# Substitutions in a nanobody against a MoaD family protein

The target was a MoaD family protein from Archaeoglobi.

Target sequence: MPKVKLFANFREIAGCKELEVSASKLSEIVEKLCRMYPEMKPLFEKEGYAHFAVNGKLVFDDVELKEDDVVAIFPPVSGG

Starting nanobody, numbered sequentially along the chain: QVQLVESGGGLVQPGGSLRLSCAASGFSIFFYSMGWYRQAPGKQRELVARFTFGDPPDYADSVKGRFTISGDNAKNTVYLQMNSLKPEDTAVYYCNARLTFGFLRSRGREYWGQGTQVTVSS

Predicted structure:
């Protein structure tokens, strides 16, 4: 399963800094997180707020994921 | 392969009920604001109801208390339950999907169905 690392308010909402999520696409991770943690949904919908990196590389659209992938989810880095 | 397919339209007497369905394929309705619009002959298309998962539905004043929009994410389908139908509800009803998640840049921003006819007549 892809490992999801959560930062800042994503981490605060989830109460954990990482979890494993069964998914084959980034969008599937986002949907599952929104179901588990409804307070995350506005953060993902807000234009320009949620940022994603897959294996340390920023992504700006949906991407396919492999079982060993590491997904990082974080807000804008300077001043939040 | 993106499609919105409406069904459930038909002829019904005043005071009757119909349930419209909008089945989506090629995308997940979870990431979209789903809406029902209607257009009667000679009139402009108007919003009837709009649904986004996690938010309260929004309705046109003319249908409040009579129509209910709902979503079933597992079936990727949105419904419009229409009760206490009136002749003025006669129209072609269109399903609409409007993207609400900004990170999905390659997905279409808006989709429309082909429409289903609702006729309320005695």

All structures and binding changes here were predicted by computation, and none was checked by measurement.

## 1. T100I, F101E and S106T

My read on T100I, F101E and S106T together was a large loss in predicted affinity. In the binder's CDR3, T100 had grazed target E45, F101 had nestled against target V30, K41, F44 and E45, and S106 had hydrogen-bonded to target D61. The mutant had no reliable pose. Putting a charge on a largely hydrophobic patch was a plausible cause, though the substitutions could not be judged separately.

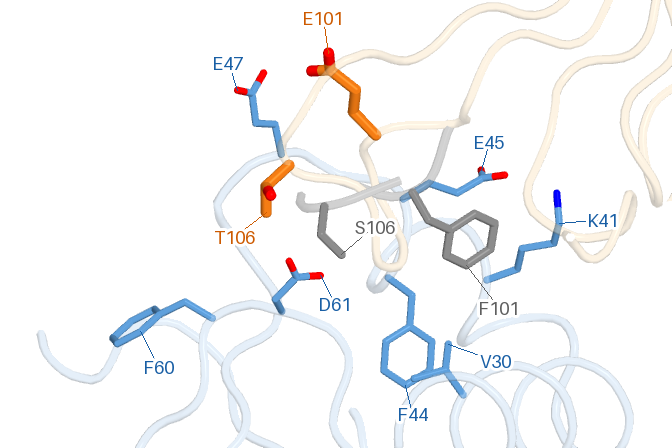
F101E and S106T overlaid on the earlier pose near target V30, K41, F44, E45 and D61, with old side chains gray, new ones orange and target residues blue. In every panel, a dashed line is a polar contact in that particular model; some don't hold up in repeat predictions, and the text doesn't count them.

## 2. F101Y

Making F101Y in the starting binder sent predicted binding sharply down, and no dependable pose emerged. Tyrosine kept the ring but added a hydroxyl, which may have found neither room nor a polar partner near target V30 and F44.

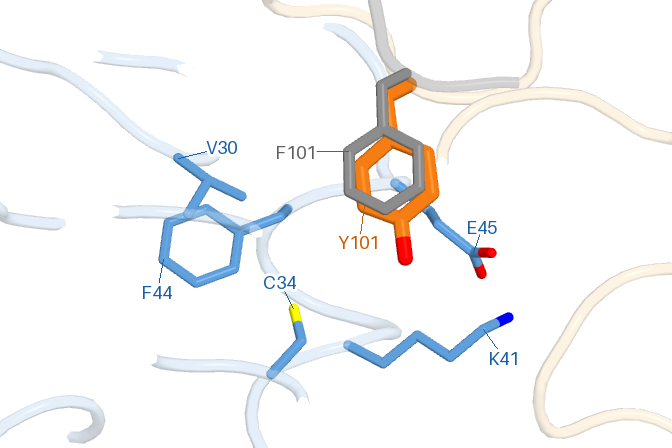
F101Y with target V30, C34, K41, F44 and E45.

## 3. S28A

The way I saw it, S28A was a major loss for modelled binding. This CDR1 serine had only brushed target E31, yet the alanine mutant could not be placed with confidence. So faint a contact did not explain the result.

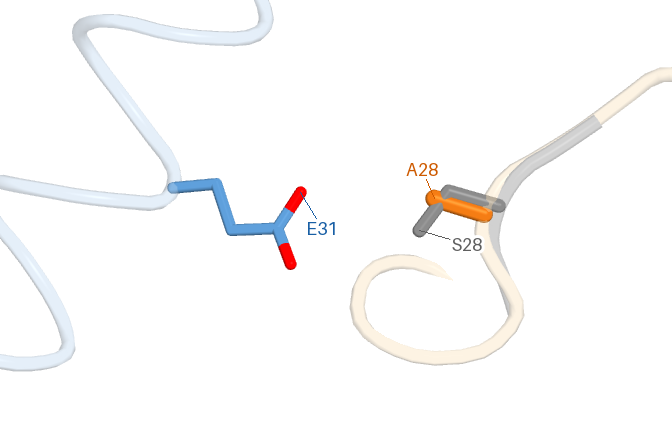
S28A overlaid on the earlier pose beside target E31.

## 4. F101L

Predicted binding under F101L was severely impaired, leaving the pose uncertain. Leucine was still hydrophobic, but smaller and not flat. Taken with the tyrosine result, this suggested that the target's helical patch required the shape of phenylalanine as well as its nonpolar character.

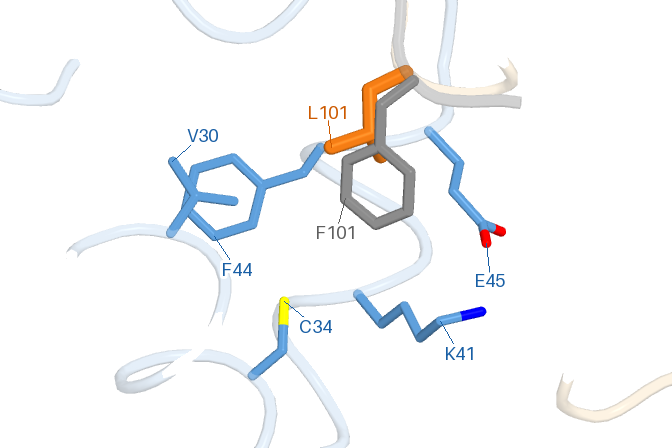
F101L with target V30, C34, K41, F44 and E45.

## 5. T52G

My read on T52G was a gain in predicted affinity. The CDR2 threonine had skimmed target K41 and E45, whereas glycine skimmed only K41. Binder D55 gained a salt bridge to target K41, despite also approaching the like-charged E45, and binder T100 gained a hydrogen bond to E45. Removing the side chain probably let these neighbours settle closer. This mutant became the running best.

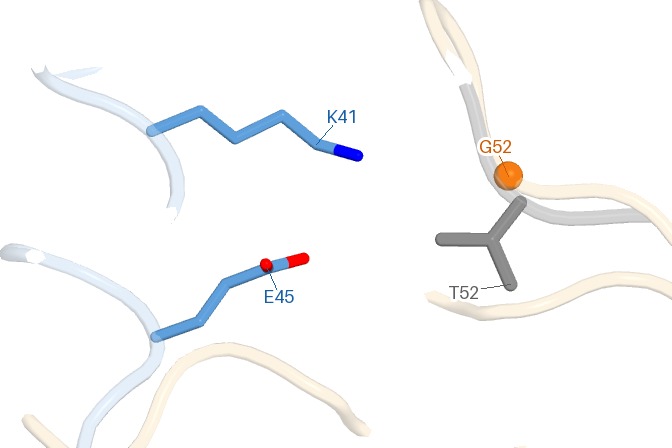
T52G with target K41 and E45.

## 6. T100V

Making T100V in the running best drove predicted binding far down, with no trustworthy pose. Binder T100 had both rested against target E45 and hydrogen-bonded to it. Valine has nearly the same shape but no hydroxyl, which pointed to that hydrogen bond as important.

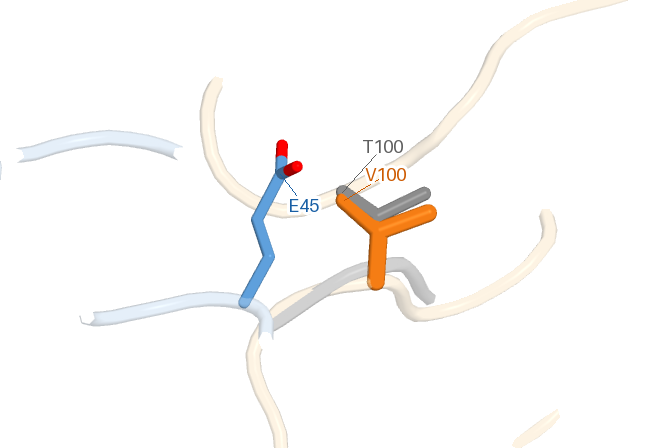
T100V beside target E45.

## 7. G52V, R107E and E110D

As I saw it, combining G52V, R107E and E110D was a heavy loss for predicted binding, and the pose became unreliable. Binder G52 had lightly touched target K41, while binder E110 had no lasting contact. R107E swapped the CDR3 partner in a salt bridge with target D62 for a like charge. Repulsion there or added bulk at binder position 52 could have contributed.

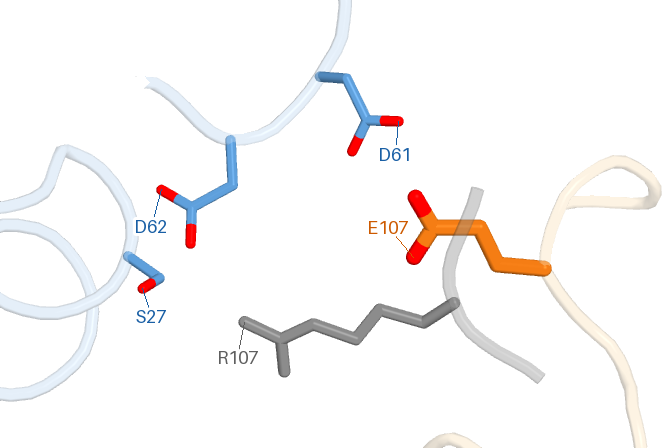
R107E overlaid on the earlier pose near target S27, D61 and D62.

## 8. T100R

Modelled binding under T100R was impaired. Arginine replaced the hydrogen bond to target E45 with a salt bridge, but brought its positive charge near target K41. Binder R109 gained a salt bridge to target E47. Meanwhile, binder F53 lost its backbone hydrogen bond to target K41, and binder F101 and F103 lost their packing against target K41 and S27, respectively. The new ion pairs apparently did not repay that disruption.

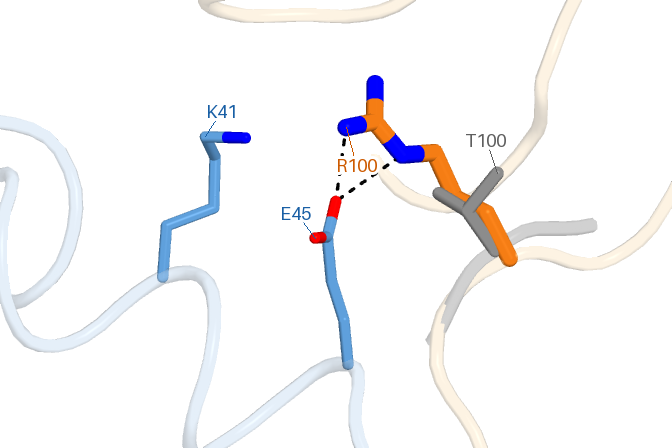
T100R with target K41 and E45.

## 9. F53E

My read on F53E was no real difference in predicted affinity. In CDR2, the backbone hydrogen bond from F53 to target K41 disappeared, and glutamate found no steady partner. Binder D55 lost both its salt bridge to target K41 and its unfavorable approach to E45, while framework N73 lost its hydrogen bond to target E31. Relieved repulsion may have offset some of the cost. The T52G design remained the running best.

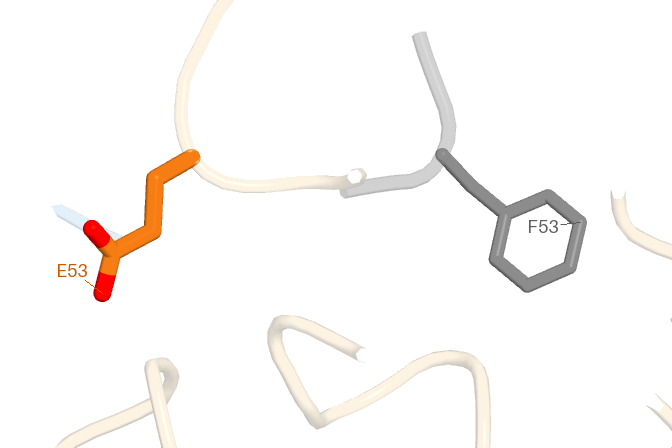
F53E with the old binder overlaid on the new pose and no target residue near enough to draw.

## 10. G102H, G108P and E110D

Making G102H, G108P and E110D together sent predicted binding up. In CDR3, G102 had only grazed target F44, E45 and E47, whereas histidine lay against the target's loop residue E47. Binder positions 108 and 110 made no steady contact before or after. New packing or a loop stiffened by proline might have helped, but no substitution could be credited alone. All three joined T52G in the running best.

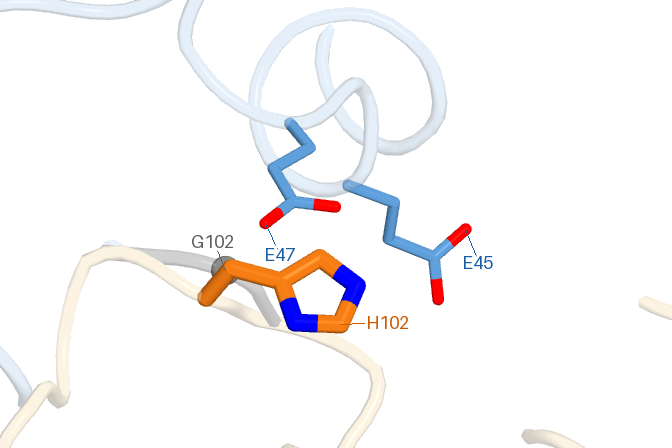
G102H with target E45 and E47.

## 11. F30L, R105M and S106Q

To my eye, F30L, R105M and S106Q amounted to a large loss for predicted binding, with no credible pose. In CDR1, F30 had leaned on the target helix at E31 and C34. Binder R105 had lain against target F60, and binder R105 and S106 had both hydrogen-bonded to target D61. Lost aromatic surface or a disturbed fit to this acidic loop could have been responsible.

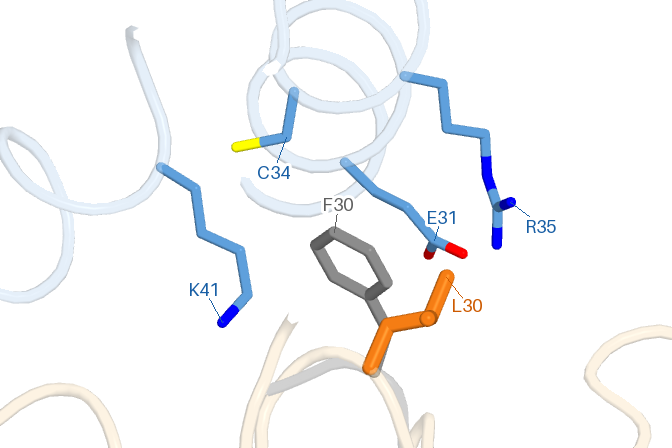
F30L overlaid on the earlier pose near target E31, C34, R35 and K41.

## 12. G52V

Predicted binding under G52V alone was impaired. Glycine now had no steady target contact, while valine brushed target K41 and E45, as the original threonine had. Binder D55 lost its salt bridge to K41, along with its proximity to E45. A branched side chain here seemed to obstruct that pairing.

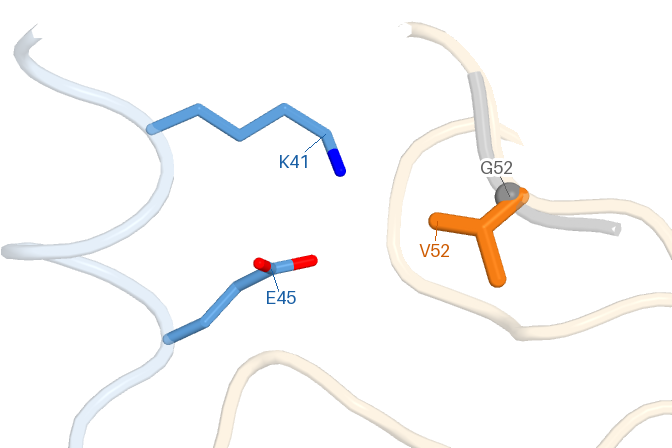
G52V with target K41 and E45.

## 13. G52T, H102G and P108G

My read on G52T, H102G and P108G was a steep drop in predicted affinity, and no pose was convincing. These reversions restored bulk at binder position 52, removed the histidine that had met target E47, and took away the proline, which had no steady contact. Only E110D remained of the earlier changes, so it evidently could not sustain the gains alone.

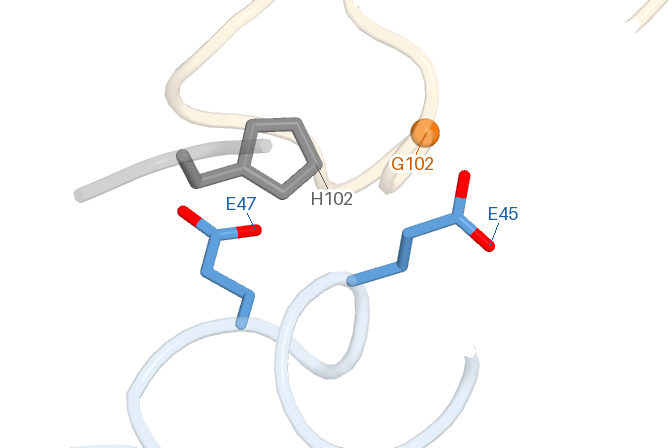
H102G overlaid on the earlier pose near target E45 and E47.

## 14. F31Y, F103D and L104K

Making F31Y, F103D and L104K pushed predicted binding far down and left the pose unresolved. In CDR1, F31 had covered target S27 and E31. In CDR3, F103 had sat against target L26, S27, V30 and F52, and L104 against target D62. Aspartate seemed especially ill suited to the mostly nonpolar site of F103, though its effect was not isolated.

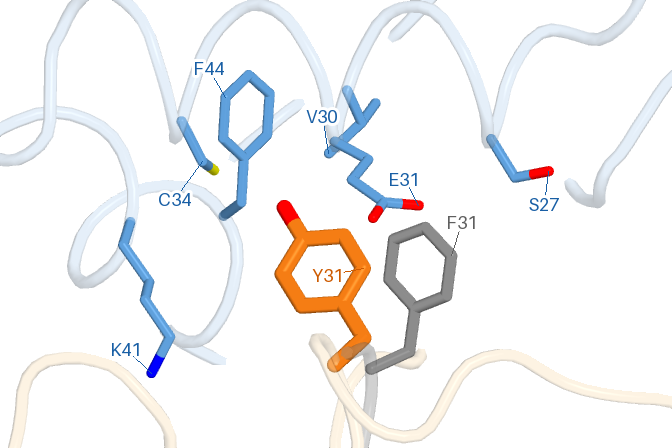
F31Y overlaid on the earlier pose near target S27, V30, E31, C34, K41 and F44.

## 15. T100R

The way I saw it, T100R, now in the binder carrying H102, P108 and D110, was a large loss for predicted binding. Arginine again traded threonine's hydrogen bond for a salt bridge with target E45 and approached target K41. Binder D55 no longer sat near E45. A long cation seemed a poor fit beside the target's lysine, although the contacts did not explain the greater loss this time.

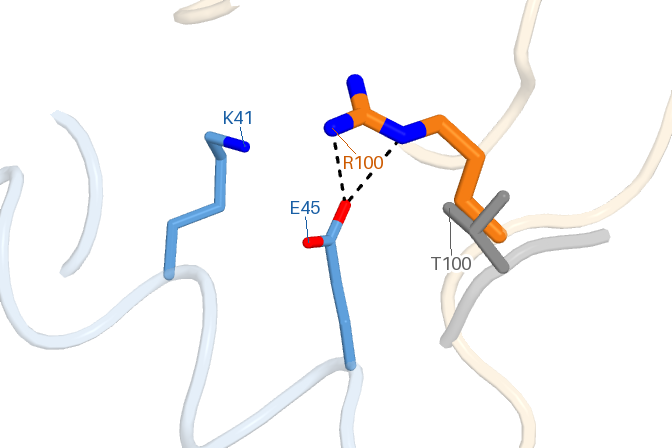
T100R with target K41 and E45.

## 16. F27W

Predicted binding under F27W was improved. Neither phenylalanine nor tryptophan at this CDR1 position made a steady target contact, so the contacts offered no explanation. The larger ring might have supported the loop bearing binder F30 and F31. W27 was carried into the running best.

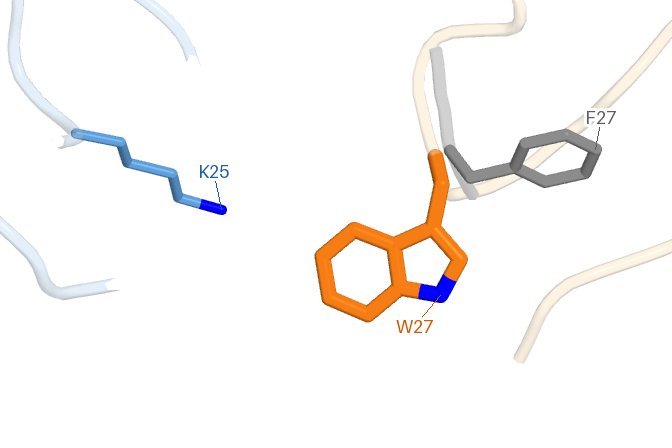
F27W near target K25.

## 17. F31T, F101D and H102K

My read on F31T, F101D and H102K was a severe loss in predicted affinity, without a dependable pose. The binder gave up three rings: F31 against target S27 and E31, F101 against target V30, C34, K41, F44 and E45, and H102 against target E47. The earlier single substitutions at position 101 made aspartate a likely contributor, but the other two could also have mattered.

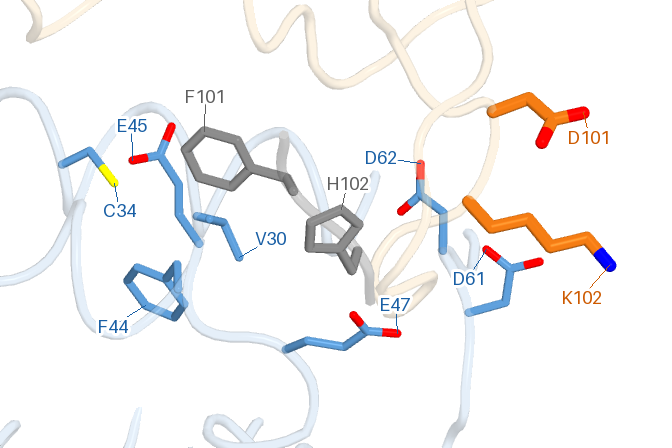
F101D and H102K overlaid on the earlier pose near target V30, C34, F44, E45, E47, D61 and D62.

## 18. F103G

Making F103G sent predicted binding sharply down, and the mutant could not be reliably placed. The ring had fitted against target L26 and V30 in a helix and F52 in a strand. Glycine presumably left this hydrophobic site empty and loosened CDR3.

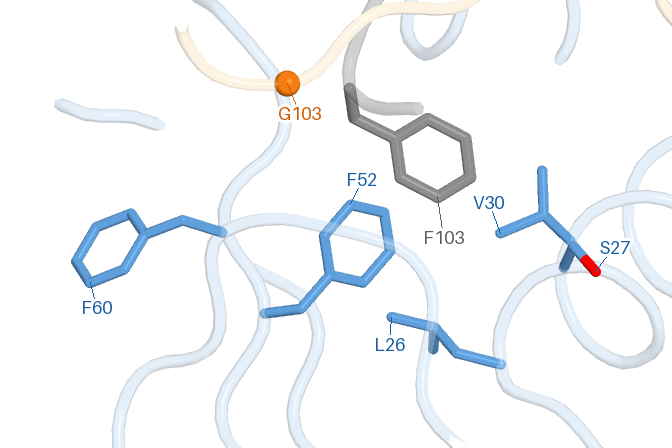
F103G overlaid on the earlier pose near target L26, S27, V30, F52 and F60.

## What the predictions favored

The best design came from mutant 16 and carried F27W, T52G, G102H, G108P and E110D. Its modelled interface was confident, and its predicted binding was far better than the starting nanobody's.

Final sequence: QVQLVESGGGLVQPGGSLRLSCAASGWSIFFYSMGWYRQAPGKQRELVARFGFGDPPDYADSVKGRFTISGDNAKNTVYLQMNSLKPEDTAVYYCNARLTFHFLRSRPRDYWGQGTQVTVSS

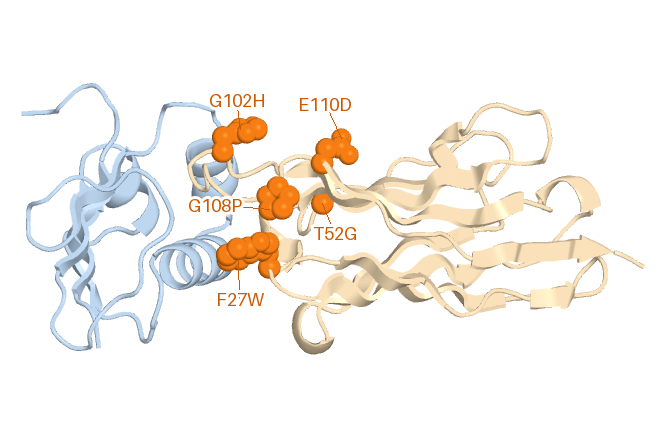
The final complex, with the target pale blue, the binder pale orange and side chains that differ from the start as orange spheres.

The predictions favored phenylalanines at binder positions 101 and 103, covering the target's hydrophobic surface around L26, V30, C34, F44 and F52. Binder F30 and F31 added packing around target E31, though they were changed only in combinations.

Around target K41 and E45, the models preferred threonine's hydroxyl at binder position 100 and glycine at 52, which apparently let binder D55 reach K41. Binder S106 and R107 supplied a hydrogen bond and a salt bridge to the target's acidic D61 and D62. Binder H102, resting on target E47, was favored as a set with P108 and D110, and W27 helped without steady contact.

The changes to avoid, according to the predictions, were replacing either CDR3 phenylalanine, putting valine or arginine at binder position 100, adding branched bulk at 52, and exchanging S28 for alanine.